Mutations in an antibody Fv modelled against a fatty acid kinase subunit A-like middle domain-containing protein

The target is a fatty acid kinase subunit A-like middle domain-containing protein from Bacillota: MGVHSIDAEDDQFAYRYDTQLLIERRDQDLVKIHFHTNEPWKILEYCNSIGDIFDIVVEDMIRQANGQQG

The starting Fv has a heavy chain (HC) and a light chain (LC), each numbered sequentially: VH: EVKLVESGGGLVAPGGSLKLSCAASGFTSNYNDASWVRQTPEKRLEWVAYITSSGGSTYYPDTVKGRFTISRDNAKNTLYLQMSSLKSEDTAIYYCIRDYNPSYYWGQGTTLTVSS VL: DVLMTQTPLSLPVSLGDQASISCRSSQTLELKKGLYLVEWYLQKPGQSPKLLIYRASKRFSGVPDRFSGSGSGTDFTLKISRVEAEDLGVYYCFQDYFLPSTFGGGTKLEIK

Co-folded model of the target and the binder:
């Protein structure tokens, strides 16, 4: 999804987490990520390996749908 | 139901200013990144402003940098675009864009015409 | 800025034809192996653009299976196996990985 979220054809289940961040890549490119996933820690770790990450927001969509903080 | 409603478009002389607003309702979170995208009379789509979910960072293409300012009020669930030093090439339909699982939700657009 | 070069600009068809639209980016849109941050939109007359395909190849919910997306690296393709009247309009490819986000120039799918 990058900066757009997504349902994958390979995974018909709704993704639990909405993950947003900016990356200043080590080659000075600025990129943005907006990625729905069940494993936000994996995408954050990967993004950290390719540059400085900042403006990070992870929202738990299941908790929000249930009226909880997430 | 989810809604994005843009307002504030109109006819402006070159060099003028105008502020667009976008009211959002029905979203489960008020904390999504957001953008403005314009469509020229030639039907080209051009991204013109980006703001992070918190409002902490903004980004603009060179064509509008220094003239356009995106801002947001998350408590009111509202996105803004302040435009100044308007040029005839800014004539376009302006769409409010907000993240909405799995991609973006687009408003219906508001039209800016810059003409002498 | 990442340039998205879309061809053709106009694609006249008869109903039932197969249609193919190409989009090339000036830089790779791969976030990580196999994951390409490319979307396809359809704009019908009088409407805002609507999502068809995300991550280069995944159909958005409700999009008919006659639409398929493919590609890798810098070359991406949208195919329509049998064009129906509801498919007419302007198609755009879109990258939203590099800032600024950029669109292709559009392909008008119209009856010949």
């Amino acid at each position: 999804m990058g900066v757009h979220s997504i349902d994958a054809e390979d995974d018909q289940f709704a993704y639990r987490y909405d993950t947003q961040l900016l990356i200043e890549r080590r080659d000075q490119d600025l990129v943005k990520i907006h990625f729905h996933t069940n494993e936000p820690w994996k995408i954050l770790e990967y993004c950290n390996s390719i540059g400085d990450i900042f403006d990070i927001v992870v929202e738990d969509m299941i908790r929000q749908a249930n009226g909880q903080q997430g | 139901e989810v809604k994005l409603v843009e307002s504030g478009g109109g006819l402006v002389a070159p060099g003028g200013s105008l502020k667009l607003s976008c009211a959002a309702s029905g979203f489960t979170s008020n904390y999504n990144d957001a953008s403005w995208v314009r469509q020229t009379p030639e039907k080209r789509l051009e991204w013109v402003a980006y703001i992070t979910s918190s409002g902490g960072s903004t980004y603009y293409p060179d064509t509008v940098k220094g003239r356009f300012t995106i801002s947001r009020d998350n408590a009111k669930n509202t996105l803004y675009l302040q435009m100044s030093s308007l040029k005839s090439e800014d004539t376009a339909i302006y769409y409010c864009i907000r993240d909405y699982n799995p991609s973006y939700y687009w408003g219906q657009g508001t039209t800016l015409t810059v003409s002498s | 800025d990442v340039l998205m070069t879309q061809t053709p600009l106009s694609l006249p068809v008869s109903l039932g034809d197969q249609a193919s639209i190409s989009c090339r980016s000036s830089q790779t849109l791969e976030l990580k192996k196999g994951l390409y941050l490319v979307e396809w939109y359809l704009q019908k007359p009088g409407q805002s653009p609507k999502l068809l395909i995300y991550r280069a190849s995944k159909r958005f919910s409700g999009v008919p299976d006659r639409f398929s997306g493919s590609g890798s690296g810098t070359d991406f393709t949208l195919k329509i196996s049998r064009v129906e009247a509801e498919d007419l309009g302007v198609y755009y490819c879109f990258q939203d990985y590099f800032l600024p986000s950029t669109f292709g120039g559009g392909t008008k799918l119209e009856i010949k």

All structures and outcomes described here are computed predictions, and none has been tested experimentally.

The first trial is HC S57T, for which predicted affinity stays level with the starting design. In CDR-H2, serine hydrogen-bonds to D55 in a target loop. Threonine keeps that bond and, being larger by a methyl group, also meets target L22. However, the pose shifts and contacts with target H34 and D29 are lost elsewhere, which may offset the addition. The mutation is not kept.

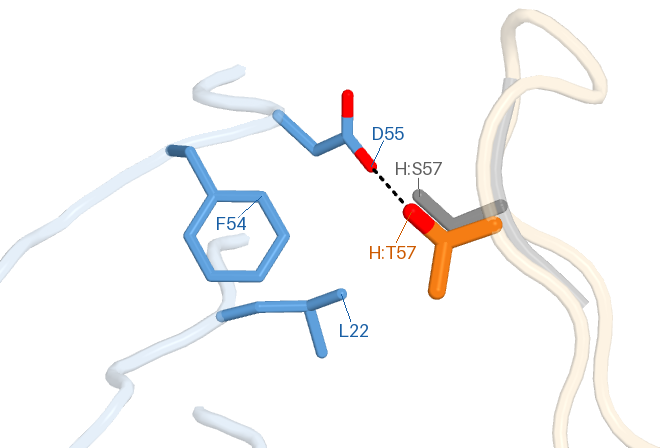
HC S57T beside target L22, F54 and D55, with the old side chain gray, the new one orange and target residues blue. Only one of the repeated predictions is pictured each time, with dashes for its possible hydrogen bonds; the discussion ignores those that don't recur across predictions.

It seems from the model that LC L31R/F94V/S101A is strongly unfavorable to binding. Before the change, L31 in CDR-L1 lies against target I33 and Y46, S101 in CDR-L3 hydrogen-bonds to target K32, and F94 makes no lasting contact. The variant cannot be placed reliably. Putting a charge on a hydrophobic patch and removing a hydroxyl are both plausible costs, but their effects cannot be separated.

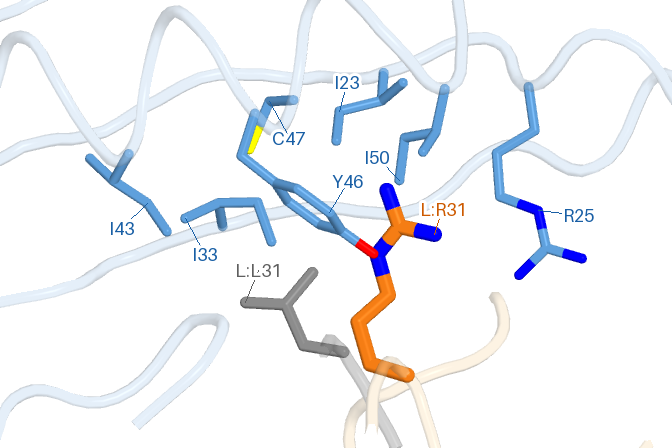
LC L31R laid onto the earlier pose, near target I33, Y46 and I50.

Modeling suggests that, upon LC Y54F/Y97T/L99D, the binder loses much of its affinity. Framework Y54 has no consistent contact, whereas Y97 and L99 in CDR-L3 pair their backbones with a target strand at K32 and L30. The tyrosine also covers target V31 and I33, and the leucine rests on L30 and K32. No dependable pose emerges, perhaps because a short threonine and a charged aspartate cannot replace these nonpolar surfaces.

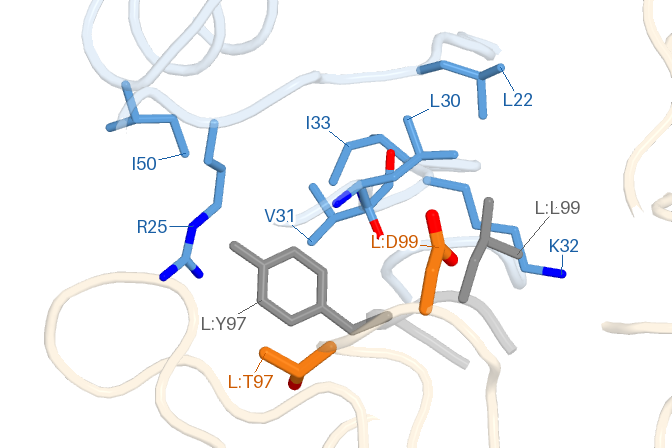
LC Y97T/L99D laid onto the earlier pose, with target L30, V31, K32 and I33.

In a word, the prediction for LC R55V/L99D is worse, and by a wide margin. R55 in CDR-L2 lies against target F35 and hydrogen-bonds to the backbone of H36, a bond that the valine side chain cannot make. Again the pose is unresolved. The recurrence of L99D casts suspicion on a carboxylate beside target L30, although it is never tested alone.

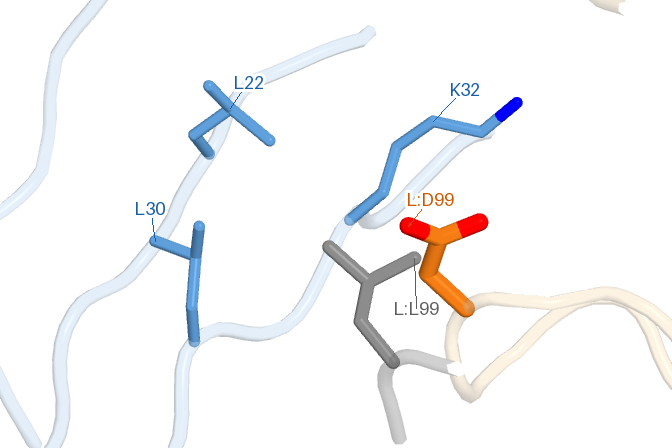
LC L99D with target L22, L30 and K32.

For the LC L31I variant, predicted affinity matches that of the best design so far, still the starting one. Isoleucine retains the contact with target I33 and the backbone hydrogen bond to Y46, but no longer packs against that helix residue. The pose shifts, adding CDR-H2 hydrogen bonds to target D55 while LC R55 loses its bond to H36. The patch appears to accept another aliphatic residue without benefit, and leucine stays.

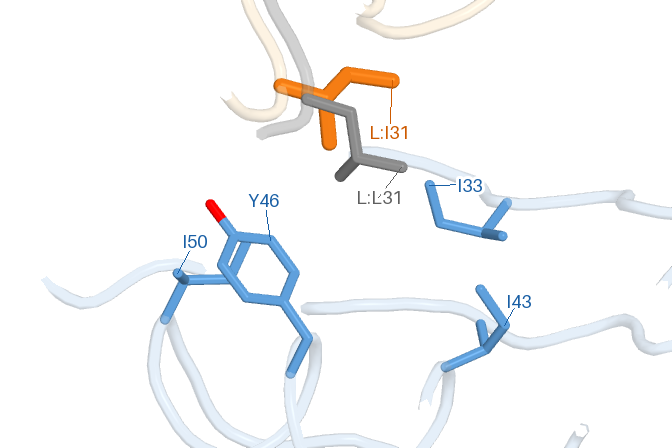
LC L31I among target I33, I43, Y46 and I50.

HC Y31N seems favorable to binding in the model. This CDR-H1 position keeps its backbone hydrogen bond to target Q20, and the asparagine now also sits against E59, where a small amide may suit better than an aromatic ring. As the pose shifts, HC T52, S54 and S57 gain hydrogen bonds to target D55, and HC D99 moves away from the like charge of target D18, although LC contacts with F35 and H36 are lost. Much the same rearrangement accompanies LC L31I without a gain, so it is unlikely to be the whole explanation. Y31N is carried forward.

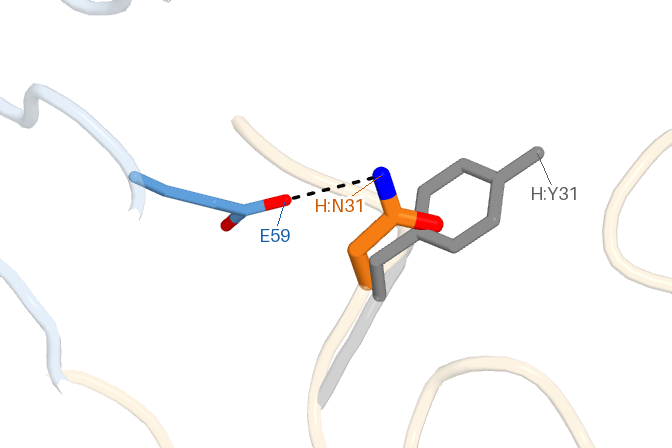
HC Y31N beside target E59.

Modeling suggests that, with HC D99Q added, the binder retains its affinity. In CDR-H3, aspartate contacts and hydrogen-bonds to target H34. The longer, neutral glutamine does both and also bonds to target K32, while a shift in pose returns LC L35 to target F35. A negative charge therefore seems unnecessary here, but the added contacts bring no clear advantage and the mutation is set aside.

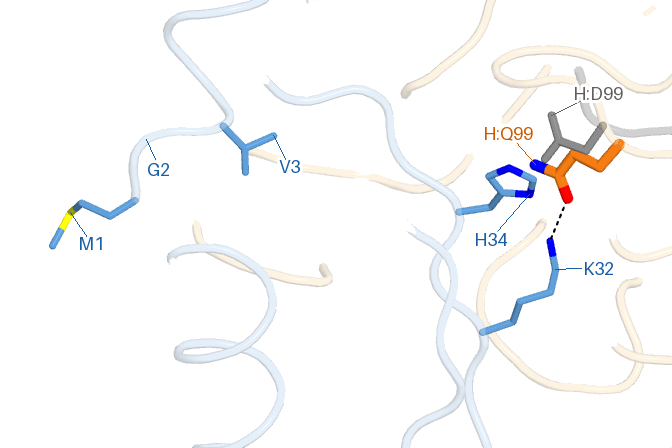
HC D99Q with target K32, H34 and M1 to V3.

For HC Y104G with LC Y54W/S101R, the computed verdict is much worse. HC Y104 in CDR-H3 rests on target M1, while LC Y54 and S101 only graze target H4 and K32, respectively. The variant has no trustworthy pose. Glycine may loosen the loop, tryptophan may crowd the interface, and arginine may repel the nearby lysine, but these modest original contacts do not identify the cause.

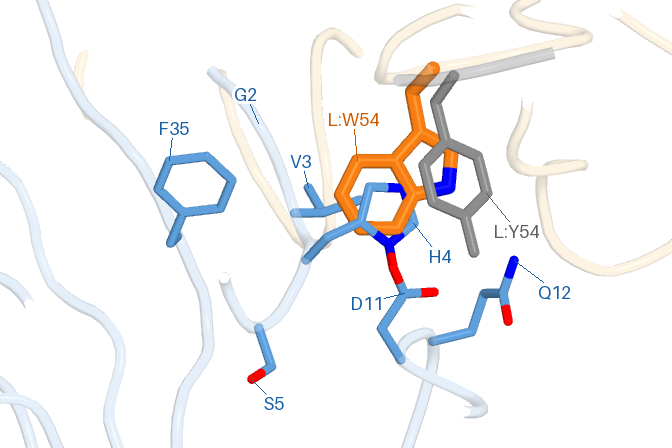
LC Y54W laid onto the earlier pose, near target V3, H4 and F35.

For the HC G56K/S57T variant, predicted affinity rises above that of the best design so far. Threonine preserves the backbone and side-chain hydrogen bonds to target D55 and again adds contact with L22. Lysine, like the glycine before it, only brushes D55 and forms no salt bridge, though its charge could complement the aspartate at a distance. S57T alone is neutral in the starting design, so the gain could reflect the lysine, the pair or the presence of HC N31. Both mutations are kept.

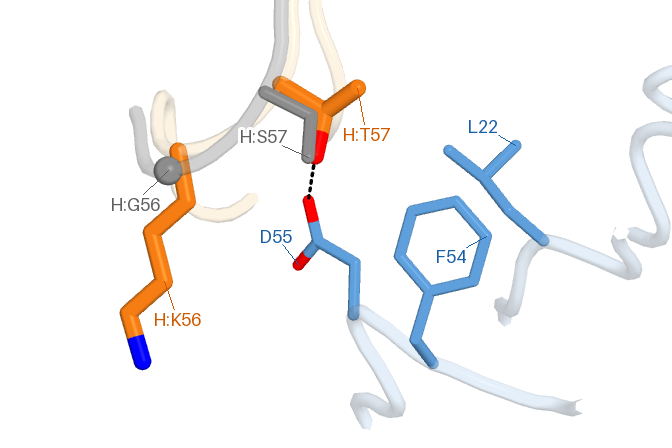
HC G56K/S57T with target L22, F54 and D55.

It seems that HC T52D/N101E with LC F98L is highly unfavorable to predicted binding. T52 in CDR-H2 touches target L22 and hydrogen-bonds to D55, whereas aspartate gives up both and sets one negative charge beside another. In CDR-H3, E101 keeps the contact with target H36 but loses those asparagine makes with H34, including a bond to its backbone. In CDR-L3, L98 still meets target D29 and V31 but not R25. Neighboring hydrogen bonds to target Q20, H34 and D55 also disappear. Repulsion at D55 is a likely contributor, though it is not isolated.

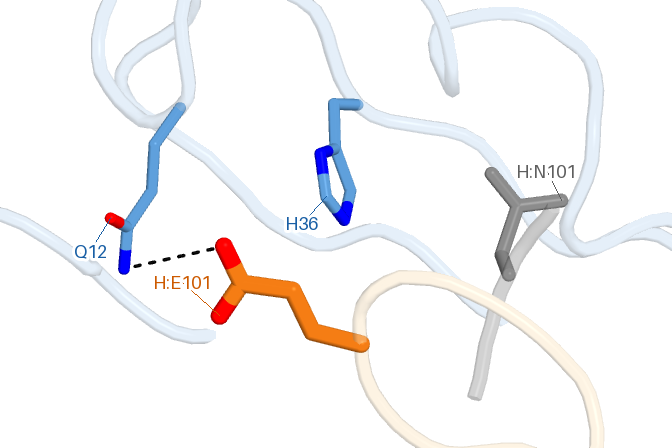
HC N101E near target Q12 and H36, with the old binder laid onto the new pose.

Modeling suggests that, upon HC S29R with LC R55W, affinity is essentially unchanged. Both original residues make only glancing contacts in the current pose. R29 in CDR-H1 forms salt bridges with target D18 and E59 and reaches M61 and Q64, while W55 settles against target V3 and F35. Meanwhile, HC D33 and S53 lose hydrogen bonds to target H34 and Q20. These losses, or the cost of desolvating the charges, may cancel the additions, and neither mutation is kept.

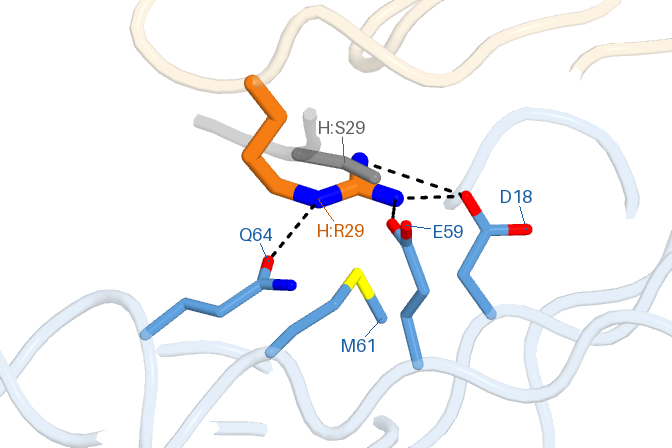
HC S29R with target D18, E59, M61 and Q64.

The one-word prediction for LC Y97T/F98L is worse. Threonine merely skims the target strand, losing tyrosine's contacts with V31 and I33 and the backbone pairing with K32. Of phenylalanine's partners, target R25, D29 and V31, leucine retains only D29. HC D33 also loses its bonds to target Q20 and H34. Shrinking these adjacent aromatic residues together appears to loosen the hold of CDR-L3 on the strand.

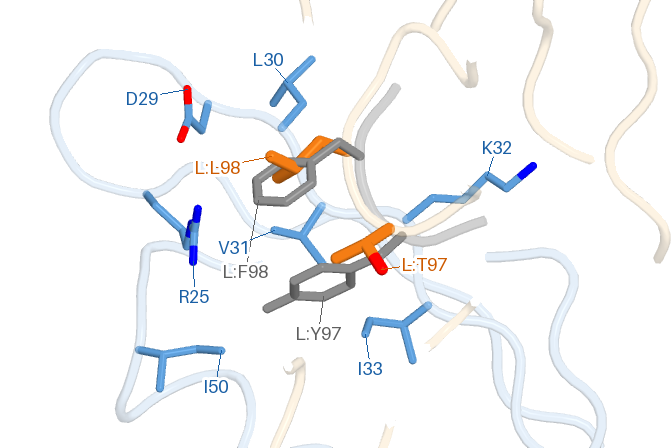
LC Y97T/F98L along target R25, D29 and L30 to I33.

For the variant combining HC D99Q/P102I with LC F98L, predicted affinity rises. Q99 exchanges aspartate's salt bridge to target K32 for a hydrogen bond, and stays against H34 without bonding to it. Neither proline nor isoleucine at HC 102 holds a steady contact. L98 keeps target D29 and V31 but loses R25, and HC Y50 leaves target L22. The contacts do not explain the gain; a change in CDR-H3 conformation is one possibility. All three mutations are carried forward, and their success suggests that F98L is not in itself responsible for the earlier losses.

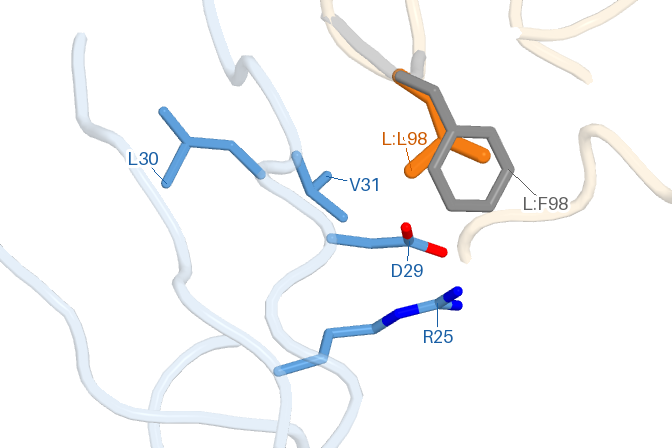
LC F98L with target R25, D29, L30 and V31.

Placed in this new best design, LC K32R/Y97T seems severely unfavorable to modelled binding. LC K32 in CDR-L1 lies against target Y46, while Y97 touches target V31 and pairs with the backbone of target K32. The variant finds no credible pose. Arginine conserves the charge, though not the shape, of lysine; the repeated association of Y97T with losses makes the missing ring the stronger suspect.

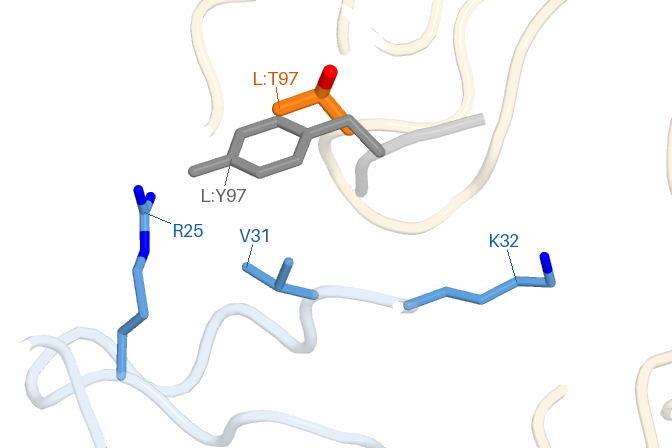
LC Y97T laid onto the earlier pose, with target R25, V31 and K32.

Modeling suggests that, upon HC S29Y/T52H, the binder loses affinity. Serine here hydrogen-bonds to target E59, and tyrosine finds no stable partner. Histidine still contacts target L22 and D55, but bonds to the backbone of D55 in place of threonine's bond. HC Y50 regains L22, while HC S54 and the backbone of T57 lose their bonds to D55. The bulkier ring may disturb the cluster of small donors around this aspartate, though the lost E59 bond could also matter.

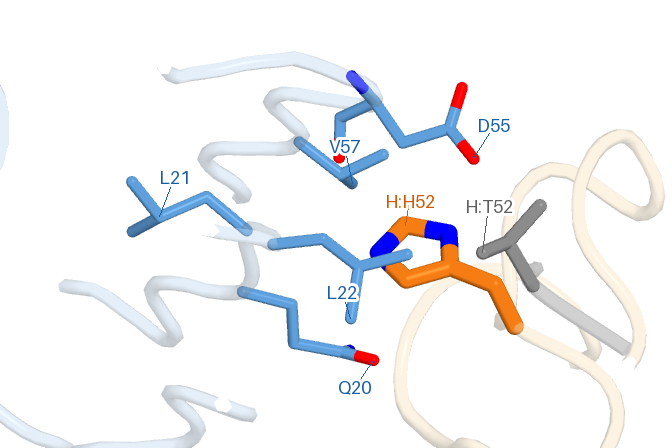
HC T52H with target Q20, L22, D55 and V57.

For HC Y104K with LC K32R/Y97T, the prediction is, in short, far worse. HC Y104 now hydrogen-bonds to target K32, so a lysine would replace that partner with a like charge. The LC mutations again alter the residues facing target Y46 and V31, and the pose cannot be established. Since that pair already produces a large loss, little can be concluded about Y104K itself.

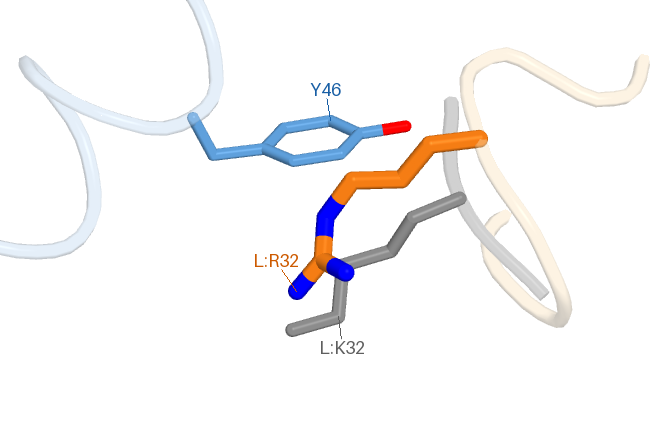
LC K32R laid onto the earlier pose, beside target Y46.

For the LC L37I variant, predicted affinity stays level. Leucine in CDR-L1 rests against target F35, and isoleucine, branched closer to the backbone, only just reaches it. The position appears to tolerate a looser fit, perhaps because LC L31 and R55 also cover that ring. Leucine is retained.

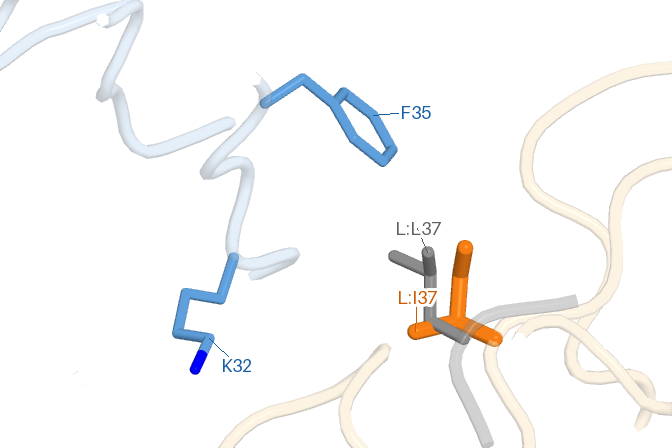
LC L37I with target K32 and F35.

The best design overall carries HC Y31N/G56K/S57T/D99Q/P102I and LC F98L. Its predicted binding is far better than that of the start, with moderate confidence in the modelled interface: VH: EVKLVESGGGLVAPGGSLKLSCAASGFTSNNNDASWVRQTPEKRLEWVAYITSSGKTTYYPDTVKGRFTISRDNAKNTLYLQMSSLKSEDTAIYYCIRQYNISYYWGQGTTLTVSS VL: DVLMTQTPLSLPVSLGDQASISCRSSQTLELKKGLYLVEWYLQKPGQSPKLLIYRASKRFSGVPDRFSGSGSGTDFTLKISRVEAEDLGVYYCFQDYLLPSTFGGGTKLEIK

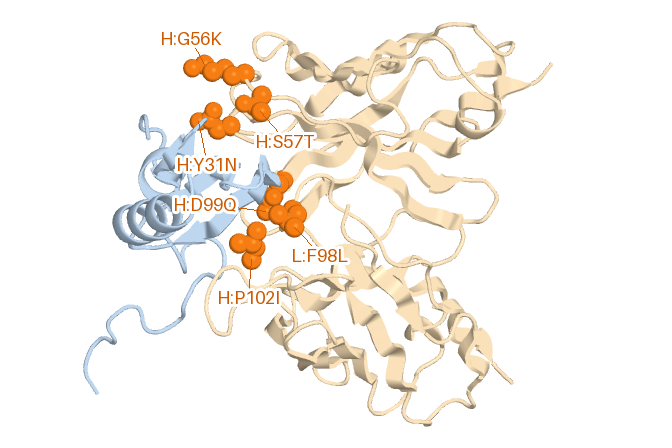
The final complex, with the target pale blue, the binder pale orange and side chains that differ from the start as orange spheres.

Against this target, the predictions favor a CDR-L3 that pairs with the strand at L30 and K32, with an aromatic residue at LC 97, a nonpolar one at LC 99, and either leucine or phenylalanine at LC 98. An aliphatic residue at LC 31 suits the patch formed by target I33 and Y46. Target K32 is met by the acidic LC D96 and by polar groups on HC Q99 and Y104, and target H34 by HC D33 and Q99. Small hydroxyl-bearing residues at HC 52, 54 and 57 suit target D55, with lysine accepted at HC 56, while asparagine at HC 31 engages Q20 and E59.

The predictions disfavor variants that shrink LC Y97, put a charge at LC 31 or 99, or place an acid or a bulky ring at HC 52, although each of these changes is seen only alongside others. Additional contacts do not reliably improve predicted affinity, so preserving the strand pairing and the hydrogen bonds around target D55 appears to matter more than enlarging the interface.